Minibinder variants against a Salinimicrobium FMN reductase

The target is the NAD(P)H-dependent FMN reductase from Salinimicrobium.

Target sequence: MNKILAFAGSNSPTSINHQLILNVSQRISEHEVEVLKMSEMEIPMFSIVREKEGAPQVVKELYEKIRNSKSLIISVNENNRMVSAYFKNIIDWLSRIERKFLQDKKILLMSTSPGRHGGAAALEYSKFIFTRFGGVVVESFSLPQFYENFDLEKGTIKNEVFELGVVEVVTSFSQQIKE

Starting binder sequence: LNIRFNKEEREVLKRIALAILRALVKAYNASGGNEEVRATLREIARDTGAFLEELERQAREDQ

This is the structural model for those sequences.
Amino acid sequence: MNKILAFAGSNSPTSINHQLILNVSQRISEHEVEVLKMSEMEIPMFSIVREKEGAPQVVKELYEKIRNSKSLIISVNENNRMVSAYFKNIIDWLSRIERKFLQDKKILLMSTSPGRHGGAAALEYSKFIFTRFGGVVVESFSLPQFYENFDLEKGTIKNEVFELGVVEVVTSFSQQIKE
Amino acid sequence: LNIRFNKEEREVLKRIALAILRALVKAYNASGGNEEVRATLREIARDTGAFLEELERQAREDQ
Repeated sequence: MNKILAFAGSNSPTSINHQLILNVSQRISEHEVEVLKMSEMEIPMFSIVREKEGAPQVVKELYEKIRNSKSLIISVNENNRMVSAYFKNIIDWLSRIERKFLQDKKILLMSTSPGRHGGAAALEYSKFIFTRFGGVVVESFSLPQFYENFDLEKGTIKNEVFELGVVEVVTSFSQQIKE
Repeated sequence: LNIRFNKEEREVLKRIALAILRALVKAYNASGGNEEVRATLREIARDTGAFLEELERQAREDQ
């Protein structure tokens, strides 16, 4: 049994990436999953001046949750072919606390969007960046056309291909983190 | 399906089924909205998923 930290890289209270996090986290019964609701975390903009005054307590707490977790599930939204400014700001703060803040963390990386590409550019960017901070993206999954493929009322994926695609990714991830 | 698989056979078959599901997602995204292709891919996904459920059922029965 391993501790997993799961969150969306968005501060929106209506984040569709958070909905995907909830759906995926519920499928994992053999590990302990802690889901963070990032819309409840207000994180000031990173700056060198603020860093000299000390990292915000909320960022220190987030770092400790990451450090104490063996693996992570992260779903990123896409703005301008990149991750959101909110999530980039979190990365900027965490990297100043610990340069390799993802060291040896096994990551299930996800994305979703209303469009046909499902946040694929942000997902690829995140694969690259997480590796530089010591993380290992062992599985990834993108859900395109979120509103067509996801039932918000039930919290379920409506398309059999994507549903079983998620089953495959979660099964592989759960097996890989056992080791 | 009335065929019983042992643990080694189930692990091999599970890996094959999971590889099929990974390929299906790629094919679905590449289909360009062709509904005839997409309907076929959804049918294959359903059958592959049912097979995986059967393998897990057999694994739970084995002690």

All structures and binding effects described here are inferred by computation, not measured.

The first variant makes the edit Gly49Arg in the binder's second helix, where the glycine only grazes target Leu164. The result is a predicted loss, so the starting sequence remains the working design. The complex cannot be modelled reliably, but a long, charged side chain may be hard to fit beside that leucine.

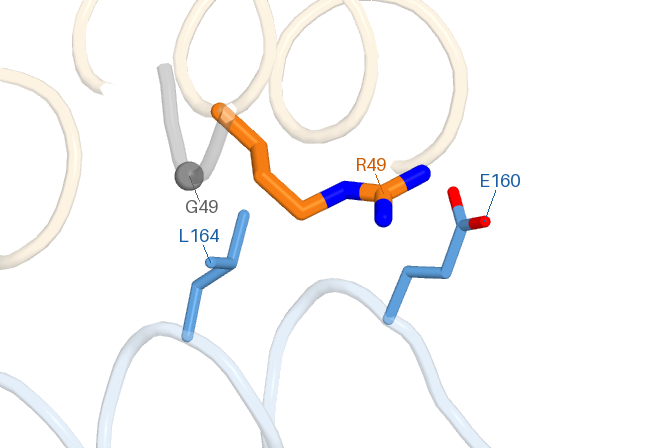
Gly49Arg near target Glu160 and Leu164, with the old side chain in gray, the new one in orange and target residues in blue. Here and below, any dashes link polar atoms that lie close in one sampled model; some don't hold up in repeat predictions, and the text doesn't count them.

Arg38Glu reverses the charge of a second-helix residue that makes glancing contact with target Gln145. It is predicted to boost binding and enters the working design. Glu38 forms a salt bridge with Arg116 in a target loop, and binder Arg42 gains a contact with target Asn159. The edit probably turns repulsion between two arginines into attraction.

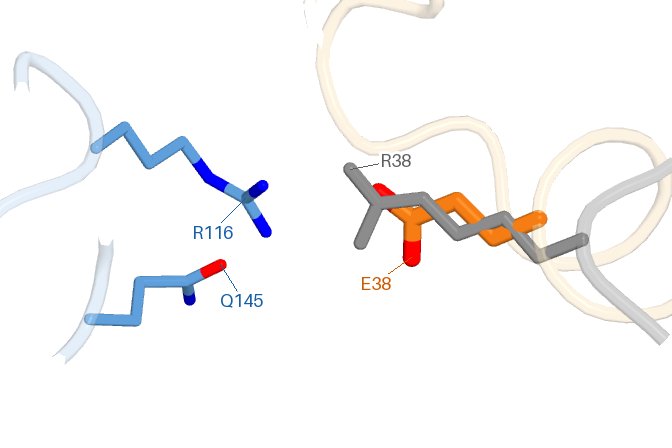
Arg38Glu, shown with target Arg116 and Gln145.

Tyr28Met replaces a first-helix tyrosine that hydrogen bonds to target Asn159 and rests against that residue, Val161 and Phe162. This is a predicted loss, and Tyr28 stays. No dependable binding arrangement emerges. Methionine is hydrophobic, but it lacks the flat ring and the hydroxyl, either of which may matter here.

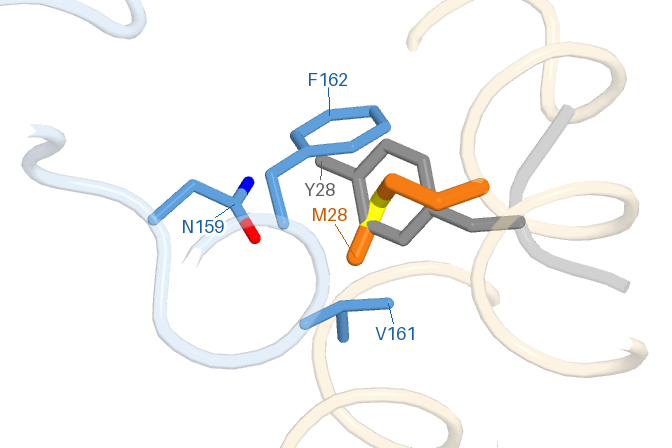
Tyr28Met, shown with target Asn159, Val161 and Phe162.

Leu41Val shortens a second-helix side chain that only brushes target Val161. A large predicted loss follows, and the edit is dropped. The binder's placement becomes uncertain, which so light a contact does not explain. Valine favors helices less than leucine does and might also disturb the binder's own packing.

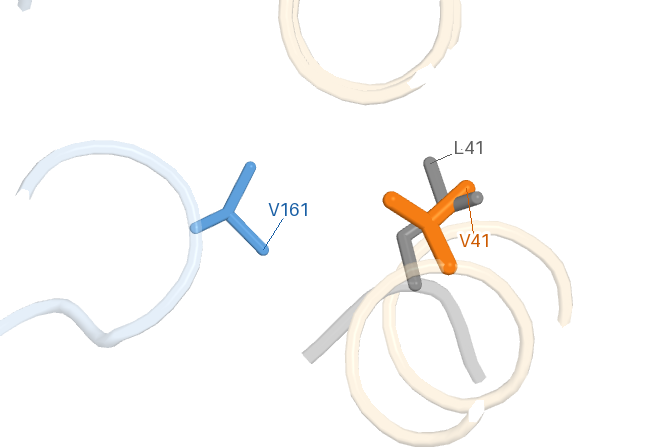
Leu41Val beside target Val161.

In the first helix, Arg22Ala removes a side chain that lies against target Glu168 and forms salt bridges with both it and Glu139. The edit is predicted to diminish binding and is not kept. There is no trustworthy model of the new interface, but the likely cost is leaving both glutamates without their positive partner.

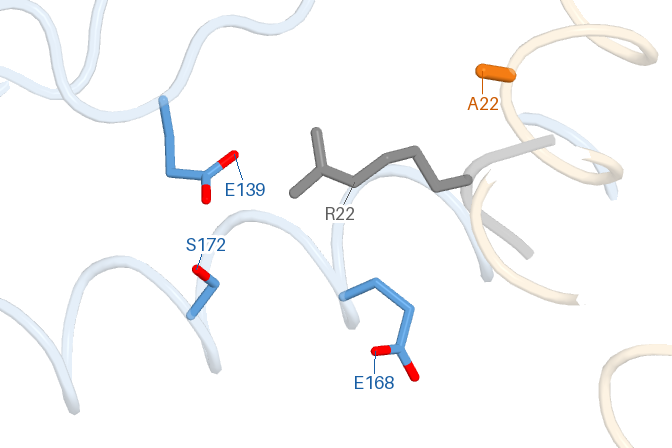
Arg22Ala, shown with target Glu139, Glu168 and Ser172.

Arg42Asn changes a second-helix residue that leans on target Asn159 and Val161. It brings a predicted loss, so the working design retains Arg42. The new contacts cannot be assigned with confidence. Asparagine may be too short to cover the same surface, and it gives up a positive charge near target Glu160.

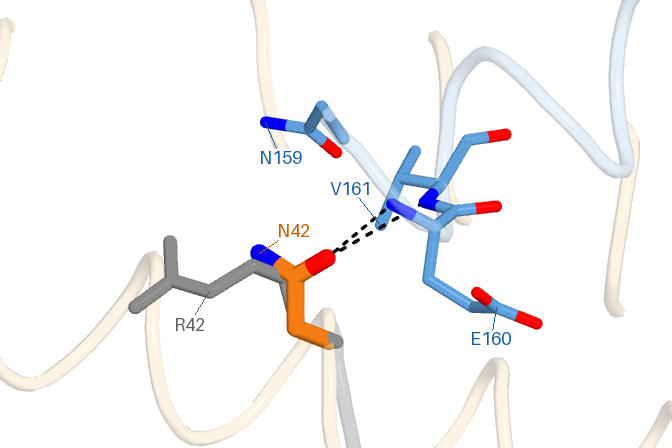
Arg42Asn near target Asn159, Glu160 and Val161.

Ala45Phe puts an aromatic ring on the second helix, where the alanine's methyl group meets target Glu160 and Val161. The predicted loss is large, and Ala45 stays. The binder no longer takes up a well-defined position, plausibly because its helix runs too close to the target here to admit a ring.

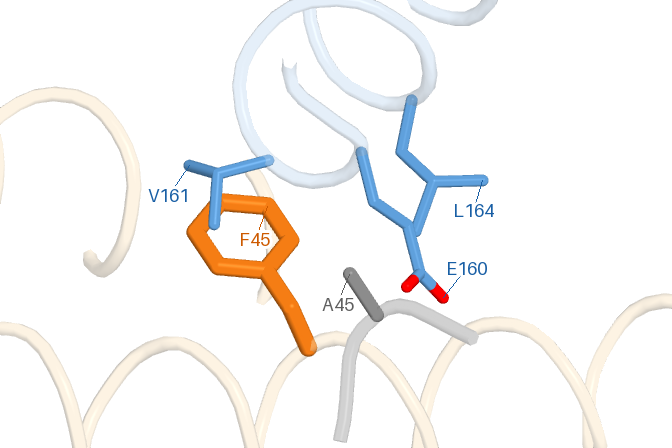
Ala45Phe, shown with target Glu160, Val161 and Leu164.

Arg22Lys returns to the binder arginine that pairs with target Glu139 and Glu168. This variant gives a predicted gain and becomes the working design. Lys22 keeps both salt bridges and still lies against Glu168. Together with the alanine variant, this suggests that the site needs a positive charge, although the contacts do not explain the preference for lysine.

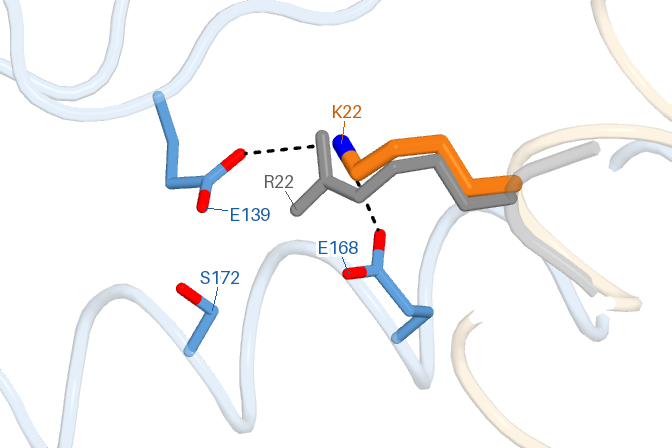
Arg22Lys near target Glu139, Glu168 and Ser172.

Tyr28Glu places an acid at the binder position that hydrogen bonds to target Asn159 and covers Val161 and Phe162. It is predicted to diminish binding greatly and is set aside. The modelled complex is too uncertain to interpret. Like methionine, glutamate lacks the ring, and its charge beside two hydrophobic residues may account for the steeper drop.

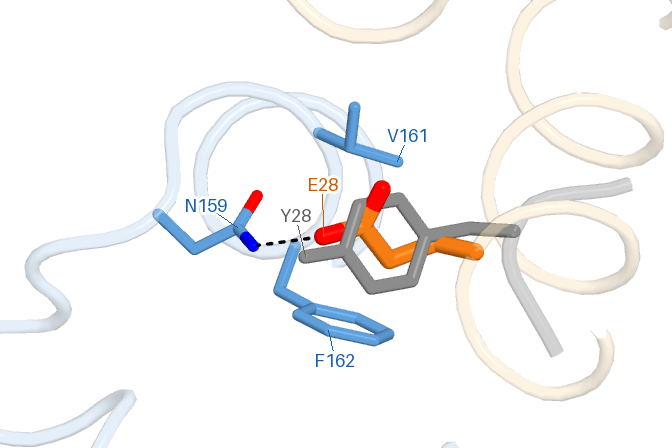
Tyr28Glu, shown with target Asn159, Val161 and Phe162.

Lys14Asn alters a first-helix residue that has no consistent contact with the target. The outcome is a large predicted loss, leaving Lys14 in place. The variant has no reliable bound structure, and the contacts offer no explanation. One possibility is that asparagine, a poor helix former, destabilizes the first helix.

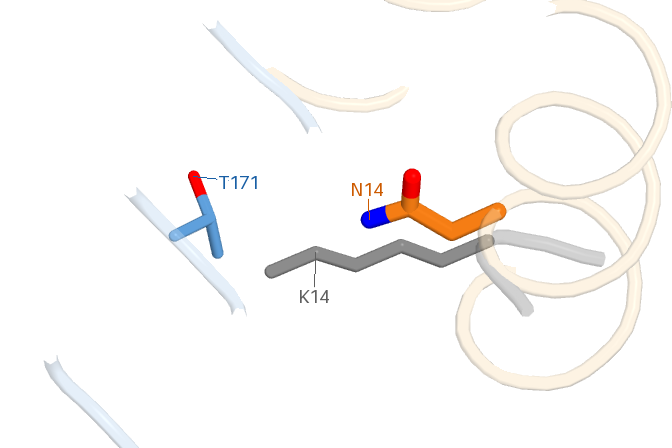
Lys14Asn, shown with target Thr171.

Arg46Lys swaps one basic residue for another in the second helix, where the arginine sits against target Glu160 and forms a salt bridge with it. The swap is a predicted loss and is not carried forward. Lys46 still touches Glu160, but the salt bridge is gone. Arginine's longer reach and broader charged group probably suit this pairing, even though lysine is favored at binder position 22.

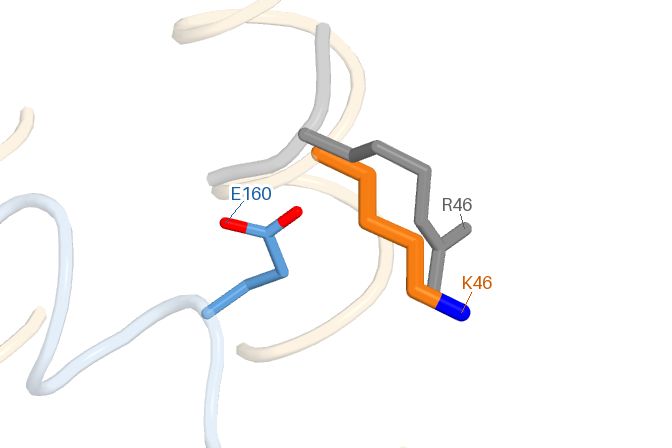
Arg46Lys beside target Glu160.

Glu38Ser exchanges the binder glutamate paired with target Arg116 for a small, neutral residue. This is predicted to diminish binding, so Glu38 remains. Ser38 makes no lasting target contact. Elsewhere, binder Leu18 and Leu21 pick up contacts with target Thr171 and Glu168, respectively, while binder Val25 and Arg42 lose theirs with target Val161 and Asn159. Since glutamate outperforms both serine and arginine, the salt bridge itself seems to help, beyond any relief from repulsion.

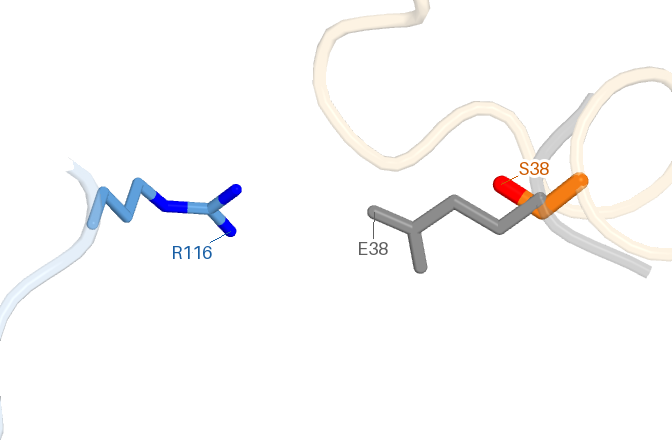
Glu38Ser, shown with target Arg116.

Val25Ala trims a first-helix side chain nestled against target Val161 and Phe162. It produces a large predicted loss, and the valine is retained. The binder cannot be placed with any certainty. Alanine probably leaves too little nonpolar surface to fill the space over this hydrophobic patch.

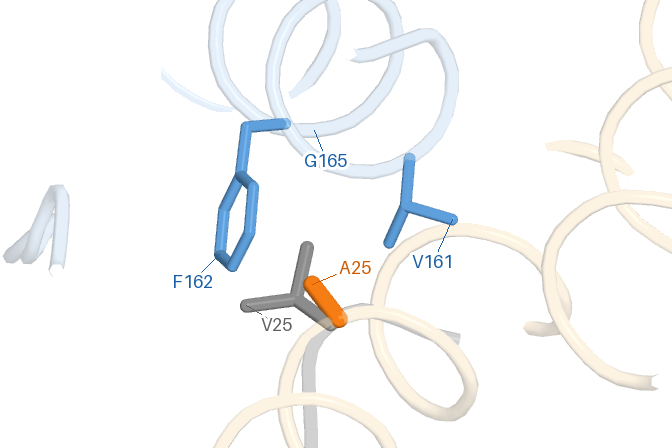
Val25Ala near target Val161, Phe162 and Gly165.

Leu21Ala trims another first-helix side chain, this one in contact with target Leu164. The predicted gain is large, and the edit joins the working design. Ala21 touches both target Leu164 and Glu168. In addition, binder Leu18 reaches target Thr171, binder Thr48 meets target Leu164, and binder Arg42 forms a salt bridge with target Glu160. New contacts on both binder helices suggest that the leucine's bulk prevents a closer fit.

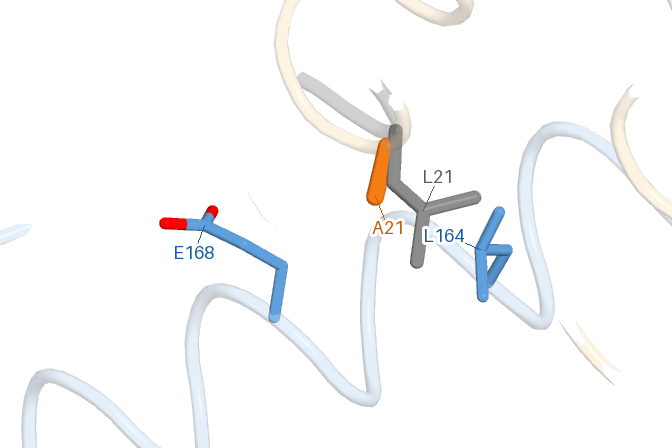
Leu21Ala, shown with target Leu164 and Glu168.

Arg42His replaces the binder arginine that now pairs with target Glu160 while also contacting Asn159 and Val161. Against the working design it is a predicted loss, and Arg42 is kept. His42 hydrogen bonds to Glu160 but loses the salt bridge and the other contacts. As with asparagine, a shorter and largely uncharged side chain seems unable to stand in for arginine.

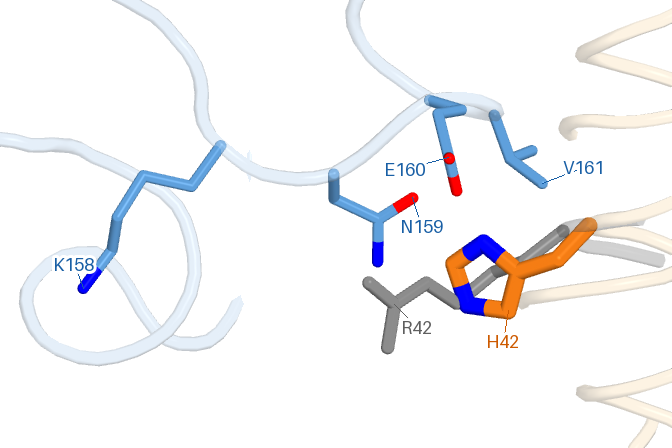
Arg42His near target Lys158, Asn159, Glu160 and Val161.

The best design overall carries Leu21Ala, Arg22Lys and Arg38Glu. It shows a large predicted gain over the start, and its interface is modelled with confidence.

Final binder sequence: LNIRFNKEEREVLKRIALAIAKALVKAYNASGGNEEVEATLREIARDTGAFLEELERQAREDQ

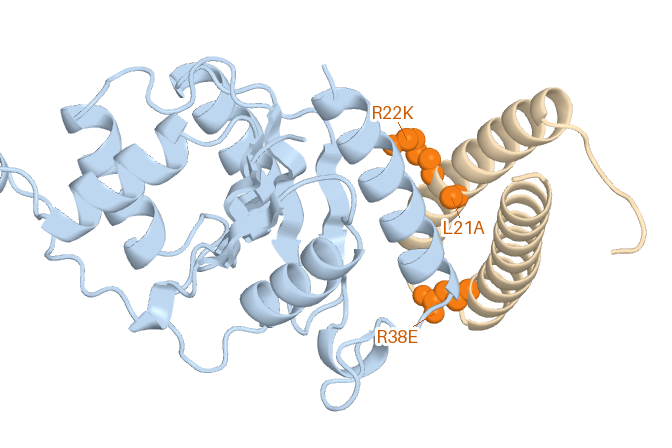
The whole final complex, with the target in pale blue, the binder in pale orange and side chains that differ from the start as orange spheres.

The predictions favor a binder that fits closely around target Val161, Phe162 and Leu164. On the binder, that means tyrosine at 28, supplying a ring and a hydrogen bond to target Asn159, a hydrophobic valine at 25, and small residues at 21 and 45. Binder Leu18 and Thr48 add contacts, though no variant tests them.

Around this patch, the predictions favor complementary charges: binder Lys22 for target Glu139 and Glu168, binder Glu38 for target Arg116, and binder Arg42 and Arg46 for target Glu160. They disfavor bulky residues at binder positions 21, 45 and 49, shrinking Val25, replacing Tyr28, removing the paired charges, and shortening either arginine. Binder Lys14 and Leu41 also appear worth keeping, since the edits tried there bring large predicted losses despite little or no contact with the target.